A nanobody against a polymer-forming cytoskeletal protein

Let's begin with a phenylalanine. It sits on a helix near the N terminus of our target, a polymer-forming cytoskeletal protein from Spirochaetota, and the site runs from that helix onto neighbouring strands and loops. Every structure and outcome you'll meet here is a computer's prediction, with no laboratory measurement behind it.

Here is the target sequence: MPIDEFNKIDEEYFTTTLEEDFYFEGDLKTEQSLIVKGIVKGTLQTSGLLVVGPNSTITADVRAKKLQCFGKIIGNILVEDDVYFHSPSIITGDVSAPEITLENGCILNGRVTMKK

And here is the starting nanobody: QVQLQESGGGLVQAGGSLRLSCAAAGRTFLILLTGWFRQAPGKEREFVGTMRGFDDRTYYADSVKGRFIISRDNAKNTVYLQMNSLKPEDTAVYYCAARVLDRRTLGSYLYWGQGTQVTVSS

Co-folded model of the target and the binder:
């Protein structure tokens, strides 16, 4: 089915989902985009899109190409393109990216640097 | 809510070229992946090609590889399908599709545009 082929391409090459029971402590590095619903501590790096789920807690320095955050991040965030913080995300640490958007109801405790 | 609108379809002679556009509106930041599909009369909808929403990596069906090129204009939230060396068997309704993040579940679902007709005459 054409829809199945589209899904297979997405699953194999573009996006990995780490479910709510996922727990990792260490250095997590991938070229794939990640949807993280669980807990990550240490460092978290992707060359793609990082999505942080509403029940996810990331206690890590984060590097990504793009970030969409619905949950909690404790650590410094460096993003190459753009960051979108969805309500009611909570960020503690410094955020650096060319473009940063915060929805009403987000909490950001730290420095924000919008570099070009 | 994401809305997709295709445009650029029409009648073209074999060997010709056509560029389709897929304009996205609404919460476009939820789009993970954009792709092109097509459906000829009496046939199943088939995959044409896809582009990842955050870089320029592309993938194509074998039947169009080397002839079709997907590109993007982020300022316009628009994805293009450049169709070259068109053949009569490329005649179909072409659909833009997006895999969209569900904000509640963080799963994803496919959202489809309305389609645009491409007819290649010999």

Numbering runs sequentially along each chain, with no antibody scheme. Our phenylalanine is the target's Phe6, and at the start it meets binder residues from all three CDR loops and the framework. Every replacement is in the binder, and each trial builds on the best design so far, which I'll call the parent sequence.

1. Relative to the parent sequence, F54P weakens the predicted association. In CDR2, Phe54 lies against the target's Ser33, Gly48, Leu49 and Lys66, while the proline variant has no reliable placement. Proline offers less surface and restricts the backbone, and either could matter. We keep the parent.

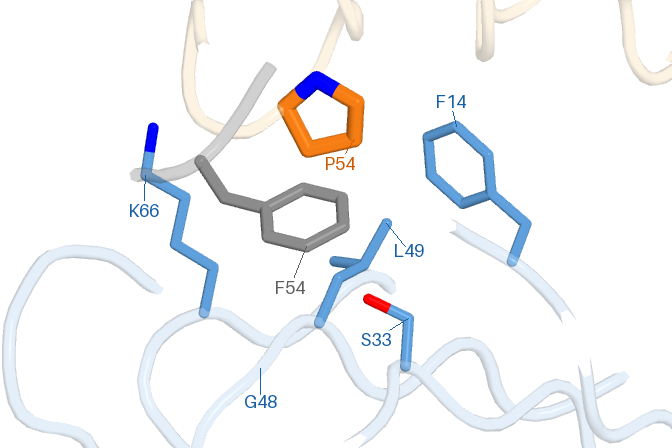
F54P near the target's Ser33, Gly48, Leu49 and Lys66, with the old side chain gray, the new one orange and target residues blue. Only one of the repeated predictions is pictured each time, with dashes for its possible hydrogen bonds; the text follows the consensus of the predictions, so the two can differ.

2. The computed affinity of T34F/R103S is on par with the parent's. CDR1 position 34 only grazes the target's Phe6 either way. In CDR3, serine keeps Arg103's contact with the target's Phe70 but loses a hydrogen bond to His86 and a salt bridge to Glu103. Those bonds may be dispensable, unless Phe34 compensates. The parent stays.

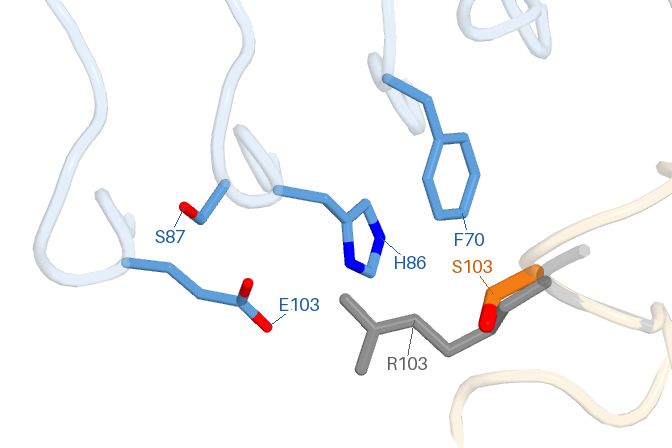
R103S with the target's Phe70, His86 and Glu103.

3. From what the model says, G53Y/L106T likely diminishes binding. Gly53 in CDR2 just brushes the target's Lys66, whereas Leu106 in CDR3 rests on its Ile35, Lys37, Gly53, Pro54 and Phe70. The variant's position is uncertain. Threonine may cover that largely nonpolar patch poorly, or tyrosine may crowd CDR2. Neither is kept.

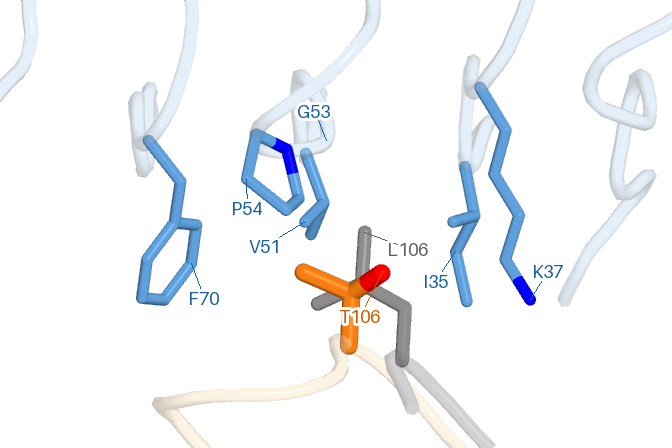
L106T among the target's Ile35, Lys37, Pro54 and Phe70.

4. Against the parent, L33W strengthens the predicted association. Leu33 in CDR1 touches Phe6, Asp10 and Phe14 on the target's helix. Tryptophan touches Phe6, Asp10 and Tyr13, and adds a hydrogen bond to Asp10. An indole offers both a broad ring and an NH donor, which plausibly suits an aromatic surface with an acid in its midst. This becomes the parent sequence.

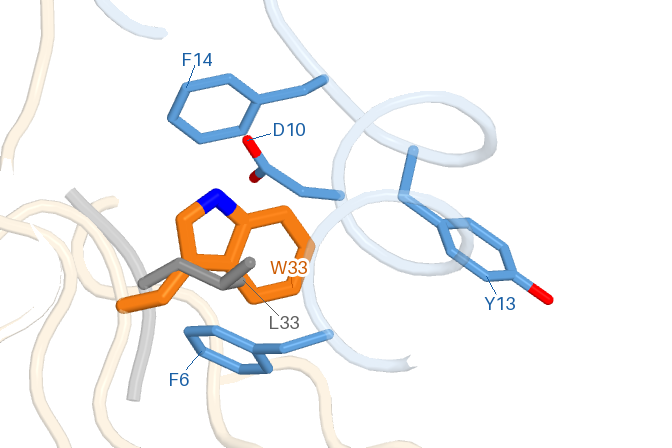
L33W beside the target's Phe6, Asp10, Tyr13 and Phe14.

5. In silico, the affinity of D55E/L110I declines. Asp55 in CDR2 leans on the target's Lys65, and Leu110 in CDR3 on its Phe6. Both replacements look conservative, yet the model cannot settle on a complex. Length or branching may matter, but the contacts don't say which. We carry neither forward.

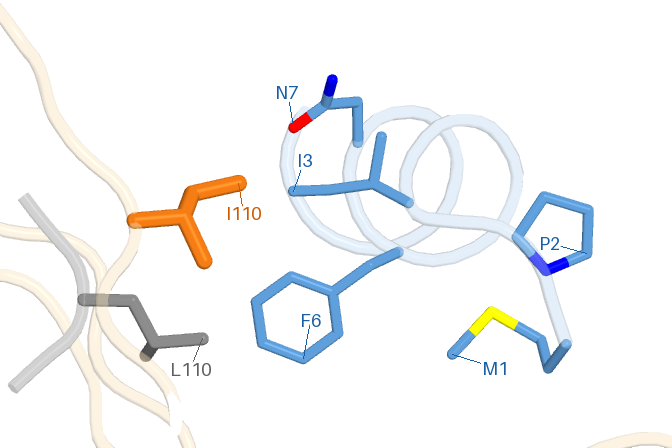
L110I near the target's Pro2, Ile3 and Phe6.

6. The model suggests that F54W/T105I greatly diminishes binding. In the parent, Phe54 covers the target's Gly48, Leu49 and Lys66, and Thr105 in CDR3 makes a backbone hydrogen bond with its Lys37. No dependable arrangement emerges for the variant. Tryptophan may be too bulky here, though isoleucine could also disturb CDR3. The parent stands.

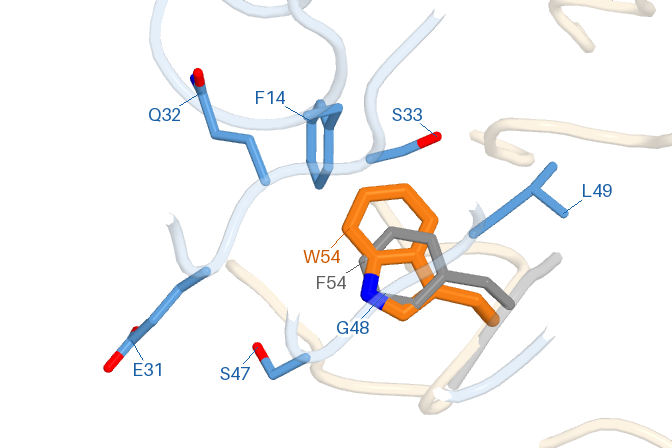
F54W near the target's Ser33, Gly48 and Leu49.

7. Compared with the parent, L30I/Y59I weakens the modelled association. Leu30 in CDR1 merely skims the target's Phe70 and His86, and Tyr59 in CDR2 has no persistent partner. The variant isn't placed with confidence, a loss those sparse contacts don't explain. Both are dropped.

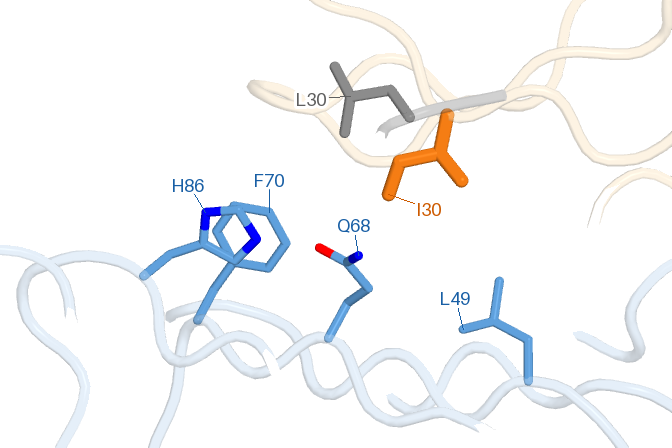
L30I with the target's Leu49, Phe70 and His86.

8. The computed affinity of F54V/Y109D improves greatly over the parent's. Valine keeps the target's Gly48, Leu49 and Lys66 and adds Lys65, while CDR3 position 109 makes no lasting contact before or after. The binder also shifts. Its Phe29 now rests on the target's Gln68 and Phe70, giving up a backbone hydrogen bond to Gln68 and a contact with Tyr84. Its Leu30 reaches the target's Leu49, and its Leu32 leaves Phe14. A compact valine may allow closer seating, but we can't separate its effect from the aspartate's. Both enter the parent sequence.

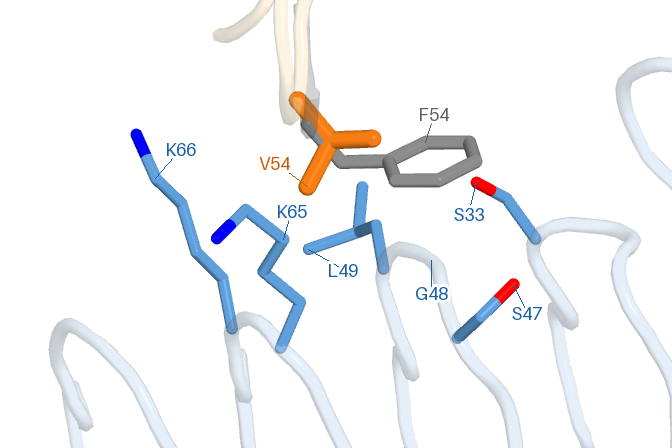
F54V against the target's Gly48, Leu49, Lys65 and Lys66.

9. According to the model, L30V/V54L likely diminishes binding. Residue 30 trades the target's Leu49 for Gln68, while Leu54 keeps all of valine's partners. The binder gains contacts with the target's Ile3 and Ile35, but CDR2 loses its touch on Phe14 and Lys65 through Thr50 and Asp55, along with Arg52's hydrogen bond to the target's Glu31 backbone. Perhaps the larger leucine nudges that loop. We keep the parent.

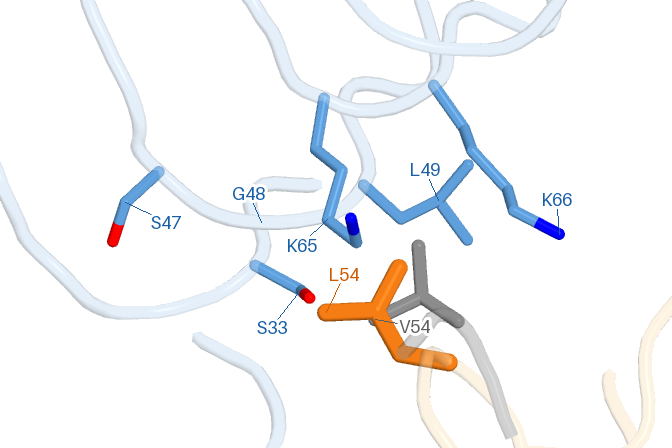
V54L against the target's Gly48, Leu49, Lys65 and Lys66.

10. Relative to the parent, V54P/Y59V sharply weakens the predicted association. Val54 holds the patch around the target's Leu49, and Tyr59 now touches its Ile9. The variant finds no convincing fit. Proline at 54 has already done poorly alone, and shortening residue 59 may add to the cost. Neither is retained.

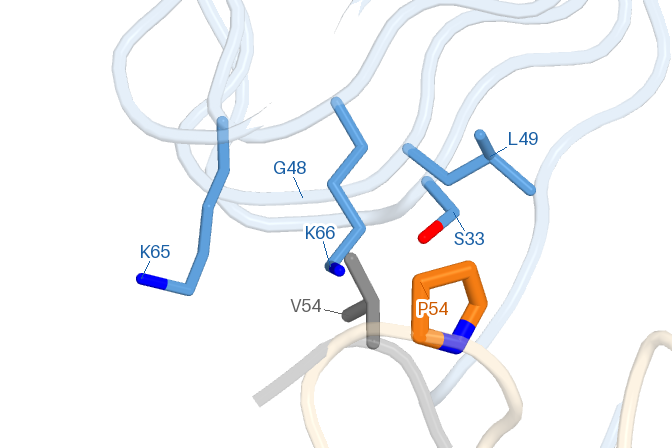
V54P with the target's Gly48, Leu49, Lys65 and Lys66.

11. In silico, the affinity of T50I/D55I falls far below the parent's. Thr50 in CDR2 meets the target's Phe14, and Asp55 its Lys65, while the variant's placement is unresolved. Removing an acid beside a lysine is a plausible cost, but the variant with glutamate there also lost ground, so charge may not be the whole story. The parent remains.

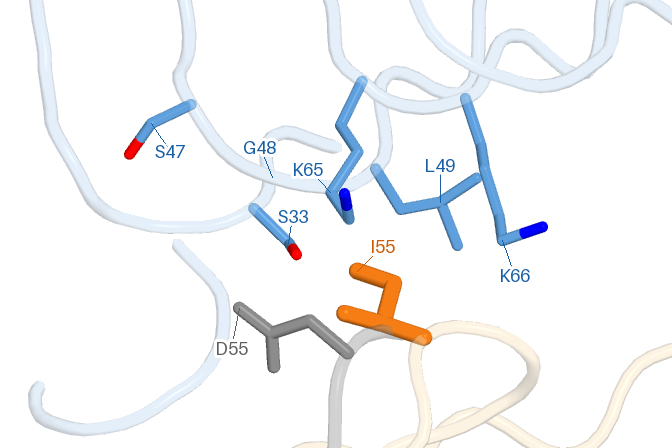
D55I near the target's Lys65 and Lys66.

12. The prediction is that F29E/D55S greatly diminishes binding. Phe29 in CDR1 spans the target's Gln68, Phe70 and His86, and Asp55 again adjoins Lys65. The model offers no trustworthy complex for the variant. Glutamate would put a charge where a ring meets other rings, though serine may share the blame. We discard both.

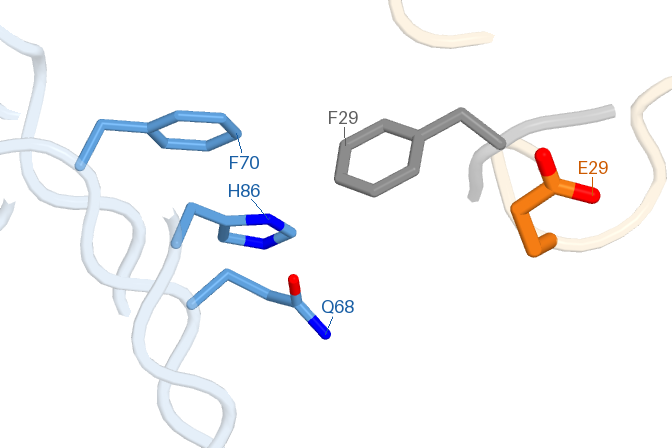
F29E, laid onto the earlier design's pose, with the target's Gln68, Phe70 and His86.

13. Against the parent, G53S/L110D strengthens the predicted association. Position 53 has no consistent contact either way. Leu110 has none in this parent, but Asp110 touches the target's Phe6, and the framework's Phe47 and Trp112 gain its Ile9 and Pro2. Aspartate is no obvious partner for a phenyl ring, so I suspect an indirect effect on loop shape, from either replacement. The pair joins the parent sequence.

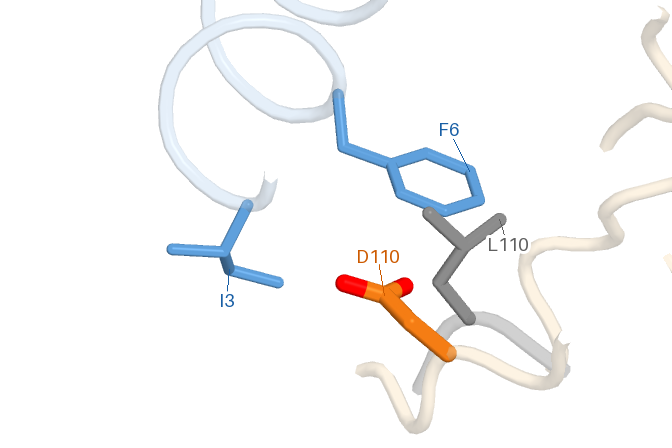
L110D beside the target's Ile3 and Phe6.

14. The computed affinity of V54G drops far below the parent's. Valine sits snugly on the target's Gly48, Leu49, Lys65 and Lys66, whereas glycine makes only glancing contacts. The binder's Phe29 loses the target's Gln68 and His86, and its Arg72 comes close to the like-charged Lys66. New contacts from Leu30 and Arg52 evidently don't compensate. With just one replacement, we can infer that this spot needs some nonpolar bulk. Valine stays.

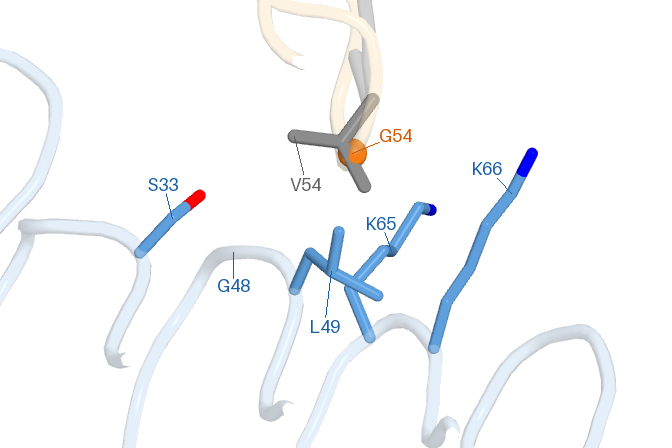
V54G with the target's Leu49, Lys65 and Lys66.

15. From what the model says, L106F likely diminishes binding. Leucine touches the target's Val51 and Phe70. Phenylalanine keeps Phe70 and reaches Lys37, Gly53 and Pro54, but leaves Val51. Meanwhile the binder's Arg103 loses the target's Phe70 and His86, and its Phe29 loses Gln68. The ring seems to win contacts at its neighbours' expense. We keep leucine.

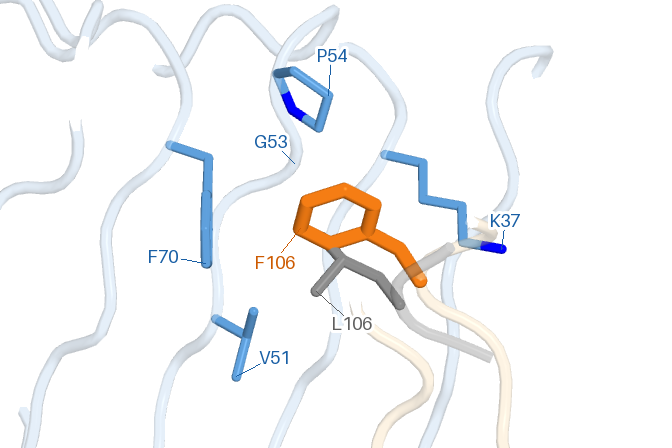
L106F among the target's Lys37, Val51, Pro54 and Phe70.

16. Relative to the parent, W33D/R52Y greatly weakens the predicted association. Trp33 covers the target's Phe6, Asp10 and Phe14 and hydrogen-bonds to Asp10, while aspartate scarcely reaches Phe6. Tyr52 only brushes Phe14 and loses arginine's bond to the target's Glu31 backbone, which the binder's Arg57 picks up. Contacts from Phe29, Leu30 and Trp112 also fall away. Stripping cover from the helix and setting an acid near Asp10 probably both hurt. Neither is kept.

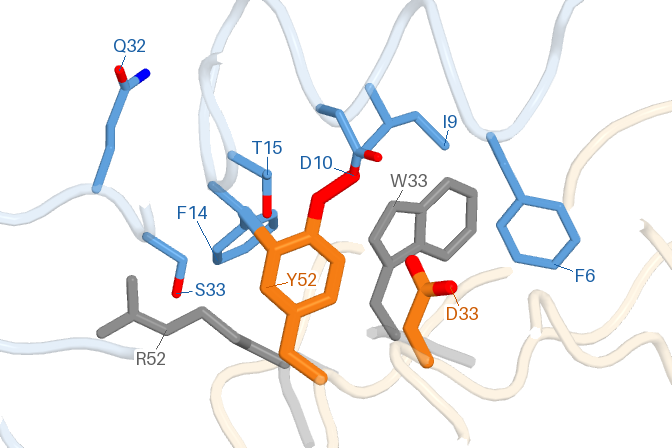
W33D/R52Y with the target's Phe6, Asp10 and Phe14.

So the best design is the one from trial 13, carrying L33W/G53S/F54V/Y109D/L110D. Its interface is confidently modelled, and it is predicted to bind far better than the start.

Here is its sequence: QVQLQESGGGLVQAGGSLRLSCAAAGRTFLILWTGWFRQAPGKEREFVGTMRSVDDRTYYADSVKGRFIISRDNAKNTVYLQMNSLKPEDTAVYYCAARVLDRRTLGSDDYWGQGTQVTVSS

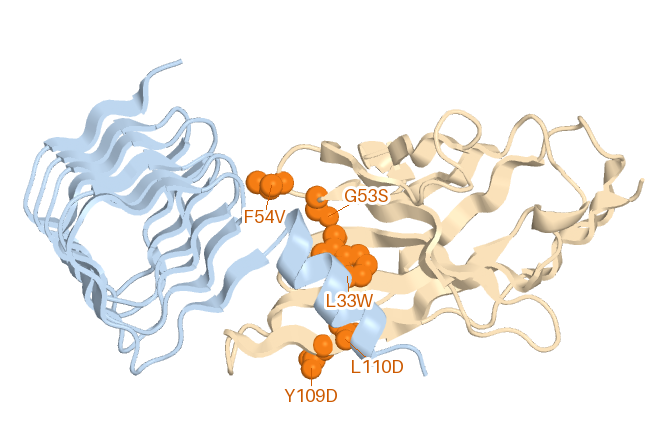
The whole final complex, with the target pale blue, the binder pale orange and the side chains that differ from the start as orange spheres.

What, then, does this target want? On the helix around its Phe6, Asp10 and Phe14, the predictions favor tryptophan at binder position 33, pairing aromatic surface with a hydrogen bond. The binder's Arg52, Arg99 and Trp112 complete that grip, although the last two are never varied. Over the target's Leu49 and Lys66, they favor a compact nonpolar residue at 54, with valine in the best design. Around the target's Phe70, they favor keeping the binder's Phe29 and Leu106.

Ser53, Asp109 and Asp110 all belong to improved binders, and every variant that replaces Asp55 does worse, but none of these is tested alone. The salt bridge from the binder's Arg103 looks negotiable, at least in the starting design. The predictions argue most directly against glycine or proline at 54 and phenylalanine at 106, and, less cleanly, against acids in place of the binder's aromatic rings at 29 and 33.